# Design review: a minibinder for a Solirubrobacterales anti-sigma factor antagonist

Target, an anti-sigma factor antagonist from Solirubrobacterales: MNVDGAALTSAQHGDHVIISVSGELDVFNAARIVALVEAAVPTHAHGAVIDLSDVGFLDSTAIRKLFALTSRLGERRQRVRLVTPGGSIVLRTLQLVEFGRAAPLHDSLEEALAELA

Starting design, a 63-residue minibinder: DDEEEKIRIKFFENLFKADVKLFEEGEKNGGDREEFREKLKKIYREAVEEFESELEKYRKKNR

The two are predicted to dock like this:
Amino acid sequence: MNVDGAALTSAQHGDHVIISVSGELDVFNAARIVALVEAAVPTHAHGAVIDLSDVGFLDSTAIRKLFALTSRLGERRQRVRLVTPGGSIVLRTLQLVEFGRAAPLHDSLEEALAELA
Amino acid sequence: DDEEEKIRIKFFENLFKADVKLFEEGEKNGGDREEFREKLKKIYREAVEEFESELEKYRKKNR
């Protein structure tokens, strides 16, 4: 599904869902993309892994909406983990705002999935 | 550390101000969304480098 410069797919992985996002998230599409991410998480799932490996850019609006998403899912006892592109502006921005306090940041999908065991 | 937290808060606030300013300029001037995104990426890259350097300098002075 393509929403104004970004796309997302999802797949079940045990008691979790893996949601893969690509493109660029900003004020033009962040609300719709984050709403679709939330909708892709079944209410009985233990959590979600949001894979941002193919995301080239996040603006502050997108980051704020991701913070809010982790809070809403946390109220439902659903944990969020992020996979972030190594060496990218996305990872560096998330590190500077300490996004890791809201959800663990992983270097790879493989690493994130190993932590679910 | 309170001072590191102040630097991080300033960083996030500066990014938000840039988002709003460029969005408003784009609305007034009829700007292309791709041009908006490229300008914003440049600002973010510069801000990240600046604030990473600021944090590193602070940490080195306090070790």

The site on the target has two parts. Helices supply a largely hydrophobic surface of Ile63, Phe67, Ile89, Thr93, Leu96 and Val97, bordered by Ser60, Arg64 and Arg92. Neighboring loops expose Val27, Phe28 and Phe57 among the acidic Asp4, Glu24, Asp26 and Asp59. The binder lays two helices across this site.

All structures here are computed models, and every binding outcome is a prediction drawn from them rather than a measurement. Each round makes its changes to the parent, the best design up to that point.

## Round 1: Glu13Gln/Phe16Lys

With Glu13Gln/Phe16Lys, predicted affinity rises. Both positions lie on helix 1. Phe16 only grazes target Ser60 and Arg64, whereas Lys16 packs against Arg64. Gln13 brushes the same arginine, where Glu13 had no steady contact, and the backbone of binder Phe12 gains a hydrogen bond to it. This polar edge may suit a flexible, polar side chain better than an exposed ring, though neither change is tested alone. Both are carried forward.

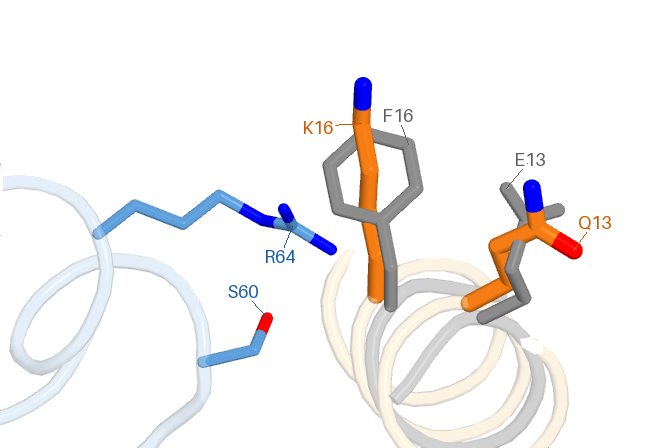
Phe16Lys and Glu13Gln near target Ser60 and Arg64, with old side chains in gray, new ones in orange and target residues in blue. Dashes in these pictures mark polar contacts in a single prediction; only those that persist from model to model count as bonds in the text.

## Round 2: Phe23Leu/Phe36Tyr

The Phe23Leu/Phe36Tyr design is predicted to bind better. On helix 1, Leu23 covers target Val27 and Phe28 as the phenylalanine did. On helix 2, Tyr36 gives up packing on target Asp26 and Val27, stays against Phe28 and hydrogen-bonds to Asp59. A ring tipped with a hydroxyl plausibly suits this boundary between hydrophobic and acidic surface. The pair joins the parent.

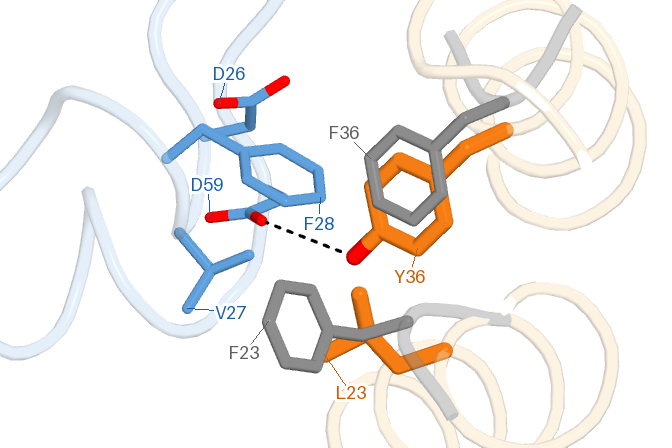
Phe36Tyr and Phe23Leu with target Asp26, Val27, Phe28 and Asp59.

## Round 3: Lys39Arg/Arg45Glu

Lys39Arg/Arg45Glu leaves predicted affinity about the same. Position 39 on helix 2 makes no steady target contact with either side chain. Glu45 packs on target Ile89 just as Arg45 did, which suggests that the contact uses the side chain's carbon stem and cares little about charge. The parent stays.

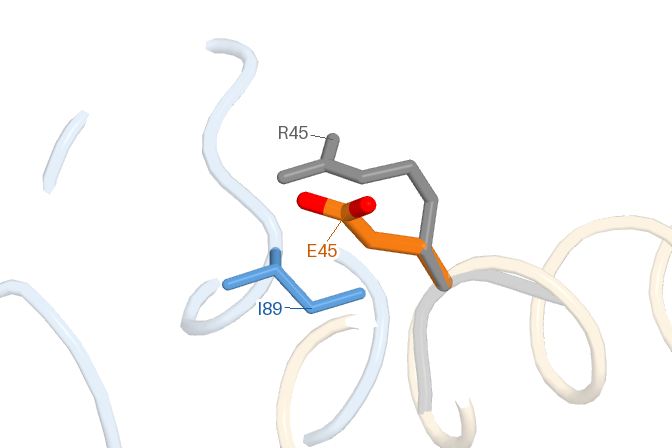
Arg45Glu beside target Ile89.

## Round 4: Gly31Tyr/Arg33Ile

Predicted binding holds roughly steady with Gly31Tyr/Arg33Ile. Position 31, in the binder's loop, remains clear of the target. Ile33 keeps the packing on target Phe28 but loses the arginine's salt bridges to Asp4 and Asp26. Binder Tyr36 also loses its hydrogen bond to target Asp59, and binder Arg37 its bridge to Glu24. These polar links appear dispensable, perhaps because water competes for them. Neither change is kept.

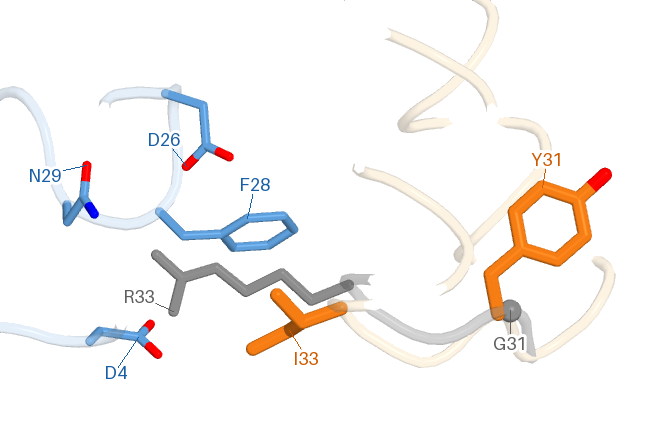
Arg33Ile and Gly31Tyr, shown with target Asp4, Asp26 and Phe28.

## Round 5: Phe11Met/Lys41Tyr

Phe11Met/Lys41Tyr makes predicted affinity fall sharply. Phe11, on helix 1, spans target Thr93, Leu96 and Val97, but methionine reaches only Leu96, and neighboring Phe12 slips off target Phe67. Tyr41 stays on target Phe57 and trades a salt bridge with Glu24 for packing on Ile89. Poorer coverage of the hydrophobic surface is a likely cause, although Tyr41 may contribute. The pair is dropped.

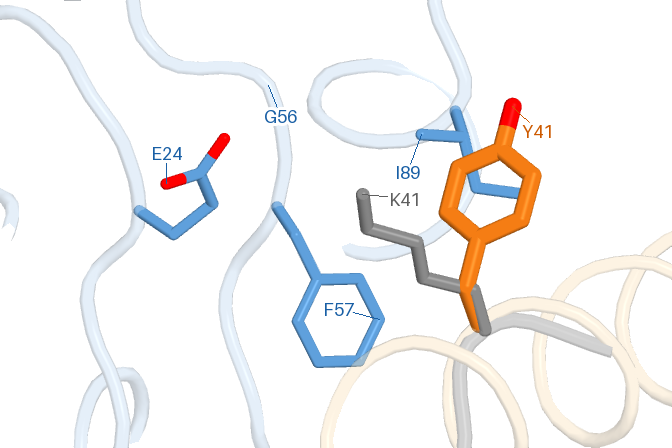
Lys41Tyr among target Glu24, Phe57 and Ile89.

## Round 6: Phe11Asn/Lys16Gln

The design carrying Phe11Asn/Lys16Gln is predicted to bind far worse. Small, polar Asn11 retains only target Leu96, leaving Thr93 and Val97 without the ring. Gln16 merely grazes target Ser60 and Arg64, and binder Phe12 loses its packing and hydrogen bond with Arg64. An amide is probably a poor match for the nonpolar surface beneath position 11. The parent is unchanged.

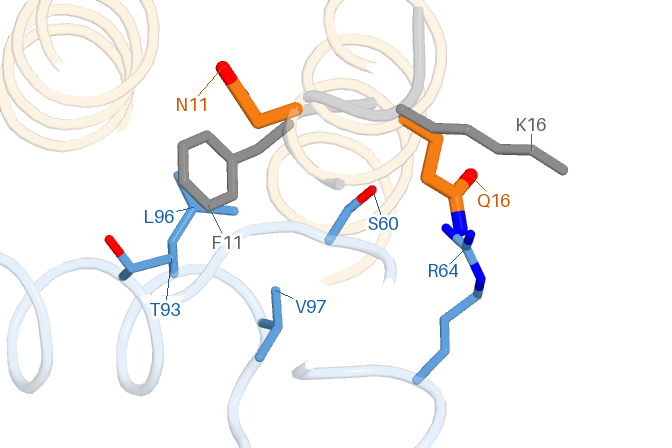
Phe11Asn and Lys16Gln with target Ser60, Arg64, Thr93, Leu96 and Val97.

## Round 7: Arg33Leu/Tyr36Thr

After Arg33Leu/Tyr36Thr, predicted affinity falls a long way. Both new residues still touch target Phe28, but the salt bridges from position 33 and the hydrogen bond from position 36 to target Asp59 are gone. Round 4 loses the same links at no evident cost, so suspicion falls on replacing a large ring with threonine, which fills less space and favors helices less. Both changes are discarded.

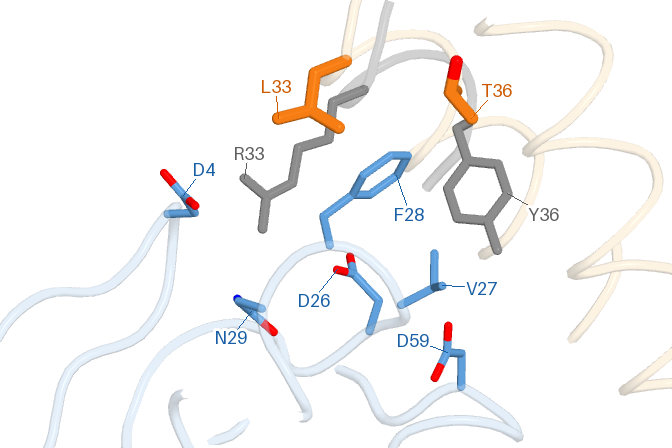
Arg33Leu and Tyr36Thr near target Asp4, Asp26, Phe28 and Asp59.

## Round 8: Gln13Val/Asp19Ile/Leu23Phe/Arg37Lys

Gln13Val/Asp19Ile/Leu23Phe/Arg37Lys is predicted to bind much worse, and the model finds no reliable placement for the binder. In the parent, Asp19 hydrogen-bonds to the side chain and backbone of target Ser60, which isoleucine's side chain cannot do. Phe23 restores a starting residue, and Lys37 preserves the charge facing target Glu24 and Asp26. Ile19 is thus a reasonable suspect, but there are no new contacts to check. Nothing is retained.

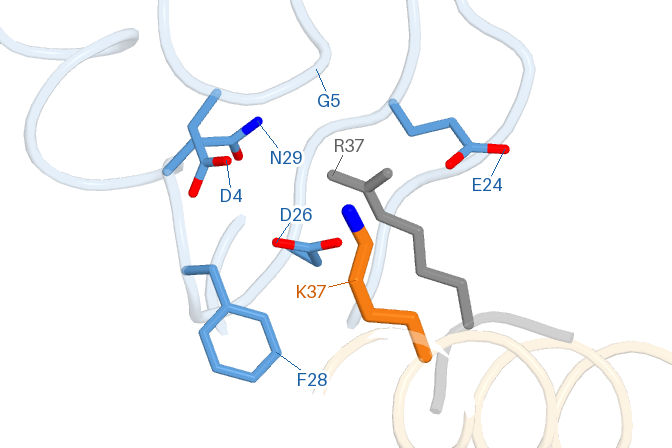
Arg37Lys, shown with target Asp4, Glu24, Asp26 and Phe28.

## Round 9: Glu49Thr/Phe51Asp

Glu49Thr/Phe51Asp brings a steep fall in predicted affinity. Thr49 gains a hydrogen bond to target Arg92, while position 51 only skims Leu96 before and after. Binder Arg8 loses its hydrogen bonds to the backbone of target Gln95 and Leu96. The local contacts do not explain so large a loss, but a charge in place of Phe51 may disturb packing between the binder's helices. The parent stands.

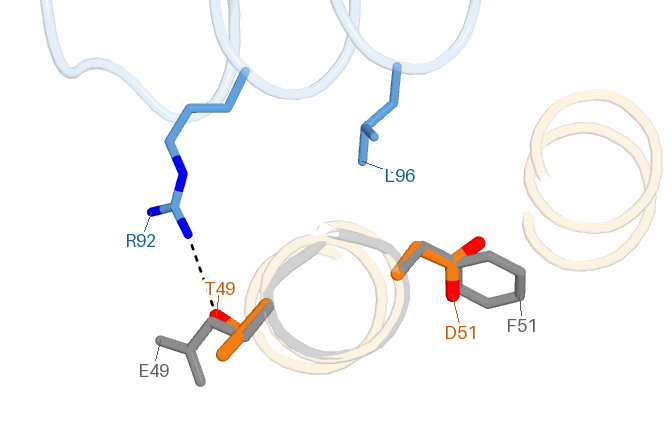
Glu49Thr and Phe51Asp beside target Arg92 and Leu96.

## Round 10: Phe11Trp/Leu23Val

With Phe11Trp/Leu23Val, the binder is predicted to bind far worse. Despite its size, Trp11 makes no steady target contact, and binder Phe12 leaves target Phe67. The shorter Val23 keeps target Val27 but misses Phe28. Position 11 seems to need a particular shape, beyond being aromatic and hydrophobic. Neither change goes forward.

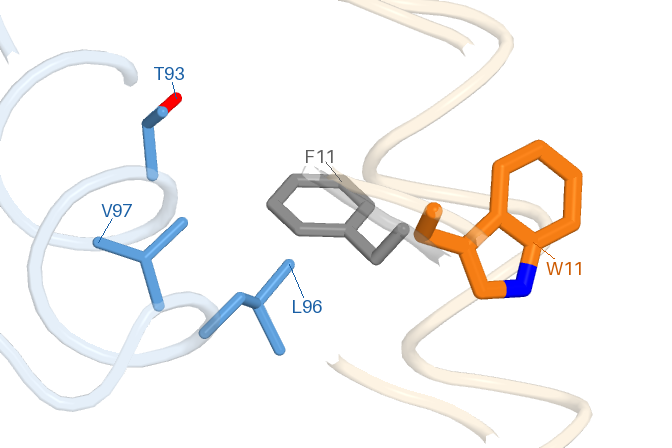
Phe11Trp with target Thr93, Leu96 and Val97.

## Round 11: Phe12Tyr/Leu23Met/Tyr36Phe/Glu49Gln

Predicted affinity falls with Phe12Tyr/Leu23Met/Tyr36Phe/Glu49Gln. Tyr12 holds target Ser60, Ile63 and Val97 but loses Arg64 and Phe67, possibly because its hydroxyl fits poorly there. Met23 and Phe36 both lose target Phe28, while Gln49 grazes Arg92 as the glutamate did. Packing thins in both parts of the site, so no single change can be blamed. The set is dropped.

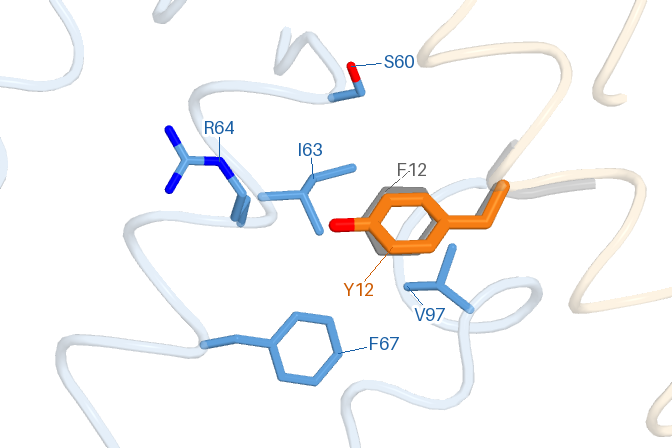
Phe12Tyr amid target Ser60, Ile63, Arg64, Phe67 and Val97.

## Round 12: Arg8His/Phe11Tyr/Leu15Tyr/Tyr44Val

The combination Arg8His/Phe11Tyr/Leu15Tyr/Tyr44Val is predicted to bind much worse. His8 keeps the hydrogen bonds to the target backbone but not the salt bridge to Glu98, and Tyr11 touches only Leu96. Val44 stays on target Phe57 while losing Asp59 and the bond to Ser60. Tyr15, larger than the lightly engaged leucine, bonds to the backbone of target Leu58 and Ser60 and packs on Ile63. It may crowd out binder Phe12, which loses target Ser60 and Ile63. The parent remains.

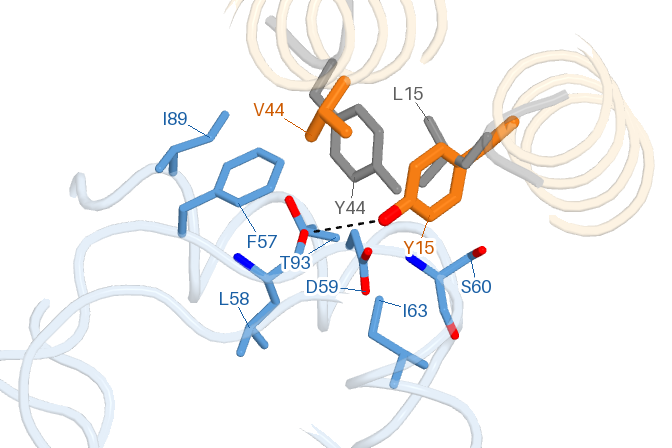
Tyr44Val and Leu15Tyr near target Phe57, Leu58, Asp59, Ser60 and Ile63.

## Round 13: Phe11Pro/Tyr36Glu

Predicted affinity falls heavily on making Phe11Pro/Tyr36Glu. Pro11 scarcely reaches target Leu96 and probably distorts helix 1, since proline lacks the backbone NH a helix needs. Consistent with that, binder Phe12 comes away from target Ser60 and Ile63. Glu36 has no steady contact, and its charge is likely unwelcome near target Asp26 and Asp59. Both are left behind.

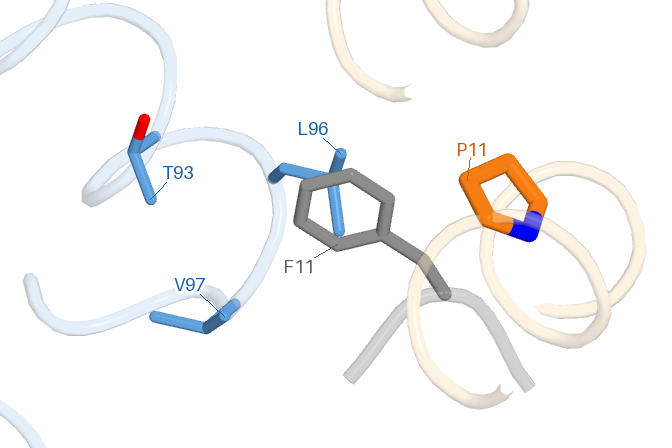
Phe11Pro beside target Thr93, Leu96 and Val97.

## Round 14: Leu15Ala/Asp19Lys

Leu15Ala/Asp19Lys is predicted to bind far worse. Asp19 sits close to target Asp59, so reversing its charge might look attractive. However, Lys19 meets a like charge of its own in target Arg64, and although it hydrogen-bonds to Ser60 and Thr61, it loses the Ser60 backbone. Ala15 no longer reaches target Thr93, nor does binder Phe11. Either the lost backbone bond or the space left by leucine could be responsible. Neither change is adopted.

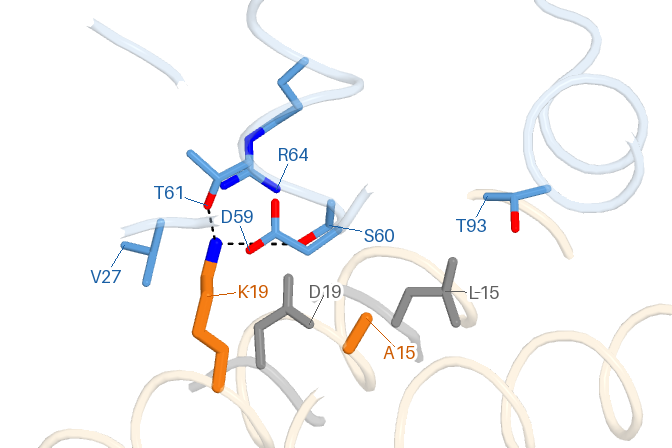
Asp19Lys and Leu15Ala with target Asp59, Ser60, Thr61, Arg64 and Thr93.

## Round 15: Arg8Lys/Leu15Asn/Arg37Ile/Val48Asn

Arg8Lys/Leu15Asn/Arg37Ile/Val48Asn produces a large fall in predicted affinity. Lys8 keeps the salt bridge to target Glu98 but not the backbone bonds to Gln95 and Leu96, which arginine's branched tip is better built to make. Ile37 exchanges its salt bridges for packing on target Phe57. Asn48 loses target Ile89, and Asn15 puts another amide near Thr93, while binder Phe11 and Phe12 both lose some packing. The penalty may well be shared, and the parent is kept.

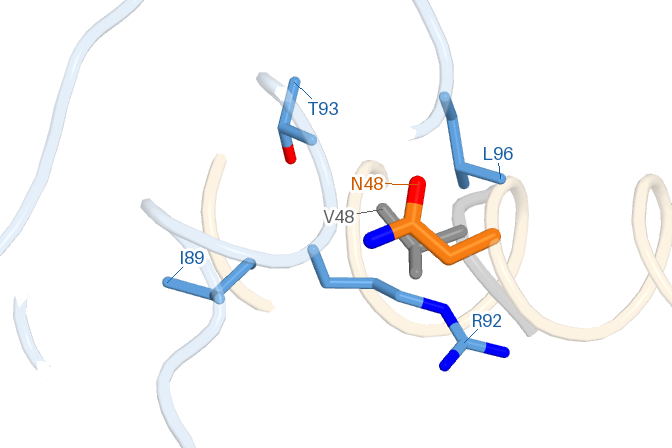
Val48Asn among target Ile89, Arg92, Thr93 and Leu96.

## Round 16: Gly26Ser/Arg45Glu/Ala47Leu/Tyr58Leu

Predicted affinity rises with Gly26Ser/Arg45Glu/Ala47Leu/Tyr58Leu. Binder positions 26, 47 and 58 have no steady target contact before or after, and Glu45 packs on target Ile89 as in round 3. Binder Arg37 now packs on target Asp26, while binder Arg33 loses its bridge to that residue. The contacts offer no clear reason for the gain. Replacing a helical glycine and enlarging Ala47 might steady the binder's own fold. All four changes enter the parent.

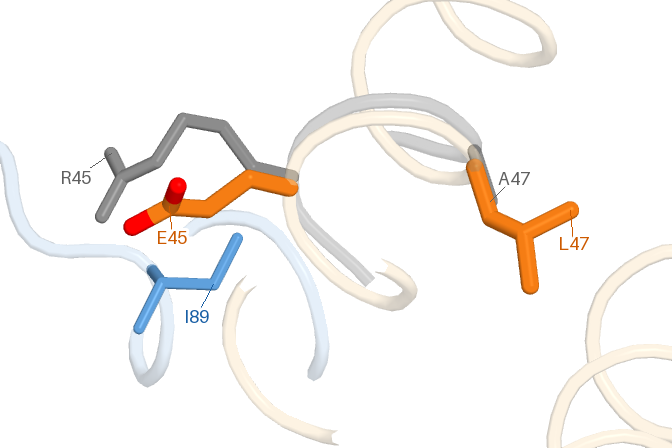
Arg45Glu and Ala47Leu, shown with target Ile89.

## Round 17: Phe12His/Asp19Tyr

The Phe12His/Asp19Tyr design is predicted to bind far worse, with no trustworthy bound position. Histidine puts a smaller, polar ring where Phe12 packs among target Ile63, Arg64, Phe67 and Val97. Tyrosine puts a bulky ring where the compact Asp19 bonds to target Ser60. Either could unseat helix 1, and this round cannot separate them. Both are rejected.

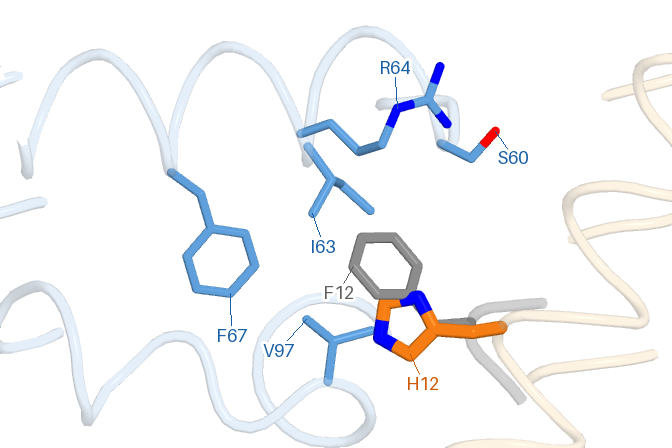
Phe12His, shown with target Ser60, Ile63, Arg64, Phe67 and Val97.

## Round 18: Phe11Leu/Arg33Gly/Arg37Leu/Glu52Tyr

With Phe11Leu/Arg33Gly/Arg37Leu/Glu52Tyr, predicted affinity falls steeply. Leu11 touches only target Leu96, and Gly33 loses target Asp4 and Phe28. Leu37 packs on target Glu24 and Phe57 in place of bonding to Asp4 and Asp26. Tyr52 swaps a salt bridge with target Arg92 for hydrogen bonds to its backbone and to Gln95. The new contacts apparently cannot offset the loss of the Phe11 ring and both arginines. The parent is unchanged.

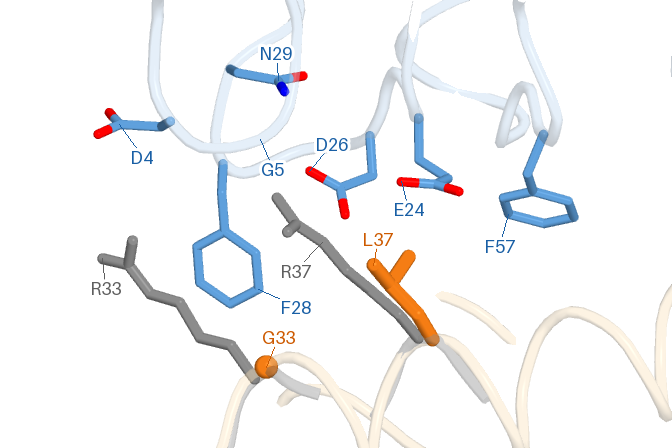
Arg37Leu and Arg33Gly near target Asp4, Glu24, Asp26, Phe28 and Phe57.

## Round 19: Lys10Glu/Arg33Lys/Glu34Lys/Glu49Lys

Lys10Glu/Arg33Lys/Glu34Lys/Glu49Lys is predicted to bind about as well as the parent. Lys33 reproduces the arginine's salt bridge to target Asp4 and its packing on Phe28. Positions 10 and 34 have no steady target contact, and position 49 still only grazes target Arg92, which probably explains why the charge reversals matter little. The changes are not carried forward.

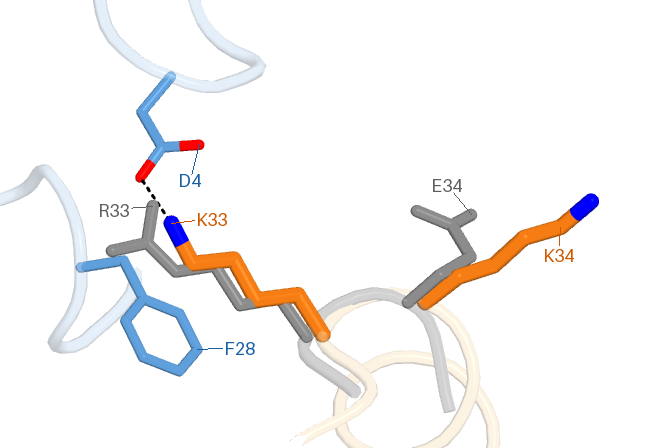
Arg33Lys and Glu34Lys, shown with target Asp4 and Phe28.

## The resulting design

The best design combines the changes from rounds 1, 2 and 16. It has a confidently modeled interface and is predicted to bind far better than the starting design.

Its sequence: DDEEEKIRIKFFQNLKKADVKLLEESEKNGGDREEYREKLKKIYEELVEEFESELEKLRKKNR

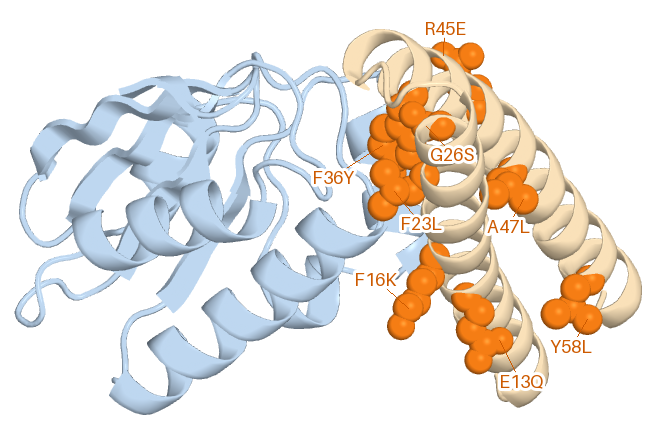
The whole final complex, with the target in pale blue, the binder in pale orange and side chains that differ from the start as orange spheres.

## What this target wants from a binder

The predictions favor two adjacent phenylalanines on helix 1: Phe11 over target Thr93, Leu96 and Val97, and Phe12 against Ile63, Arg64, Phe67 and Val97. Every replacement at position 11 loses Thr93 and Val97, and every design altering either ring is predicted to bind worse, though always with other changes present. The better models also keep Arg8 for the target backbone at Gln95 and Leu96, a short hydrogen-bond acceptor at position 19 for target Ser60, and leucine at position 15. Polar Gln13 and Lys16 are favored as a pair beside target Arg64.

At the target's loops, the predictions favor Leu23 and Tyr36 together on Phe28, even though the tyrosine's bond to Asp59 is absent from the final model. Binder Arg37 pairs with target Asp26, and Leu40, Lys41 and Tyr44 cover target Phe57. Further along helix 2, hydrophobic Val48 and Phe51 meet target Leu96, and Glu52 pairs with target Arg92. The evidence for these residues comes from combined changes or from the models alone.

Binder positions 10, 31, 34, 39 and 45 appear tolerant, as does 33 with isoleucine or lysine, and changes away from the interface can accompany a predicted gain. The predictions argue against small or charged replacements for the interface rings, bulky or positive residues at position 19, proline in helix 1, and new hydrogen bonds gained at the expense of the Phe11 and Phe12 packing.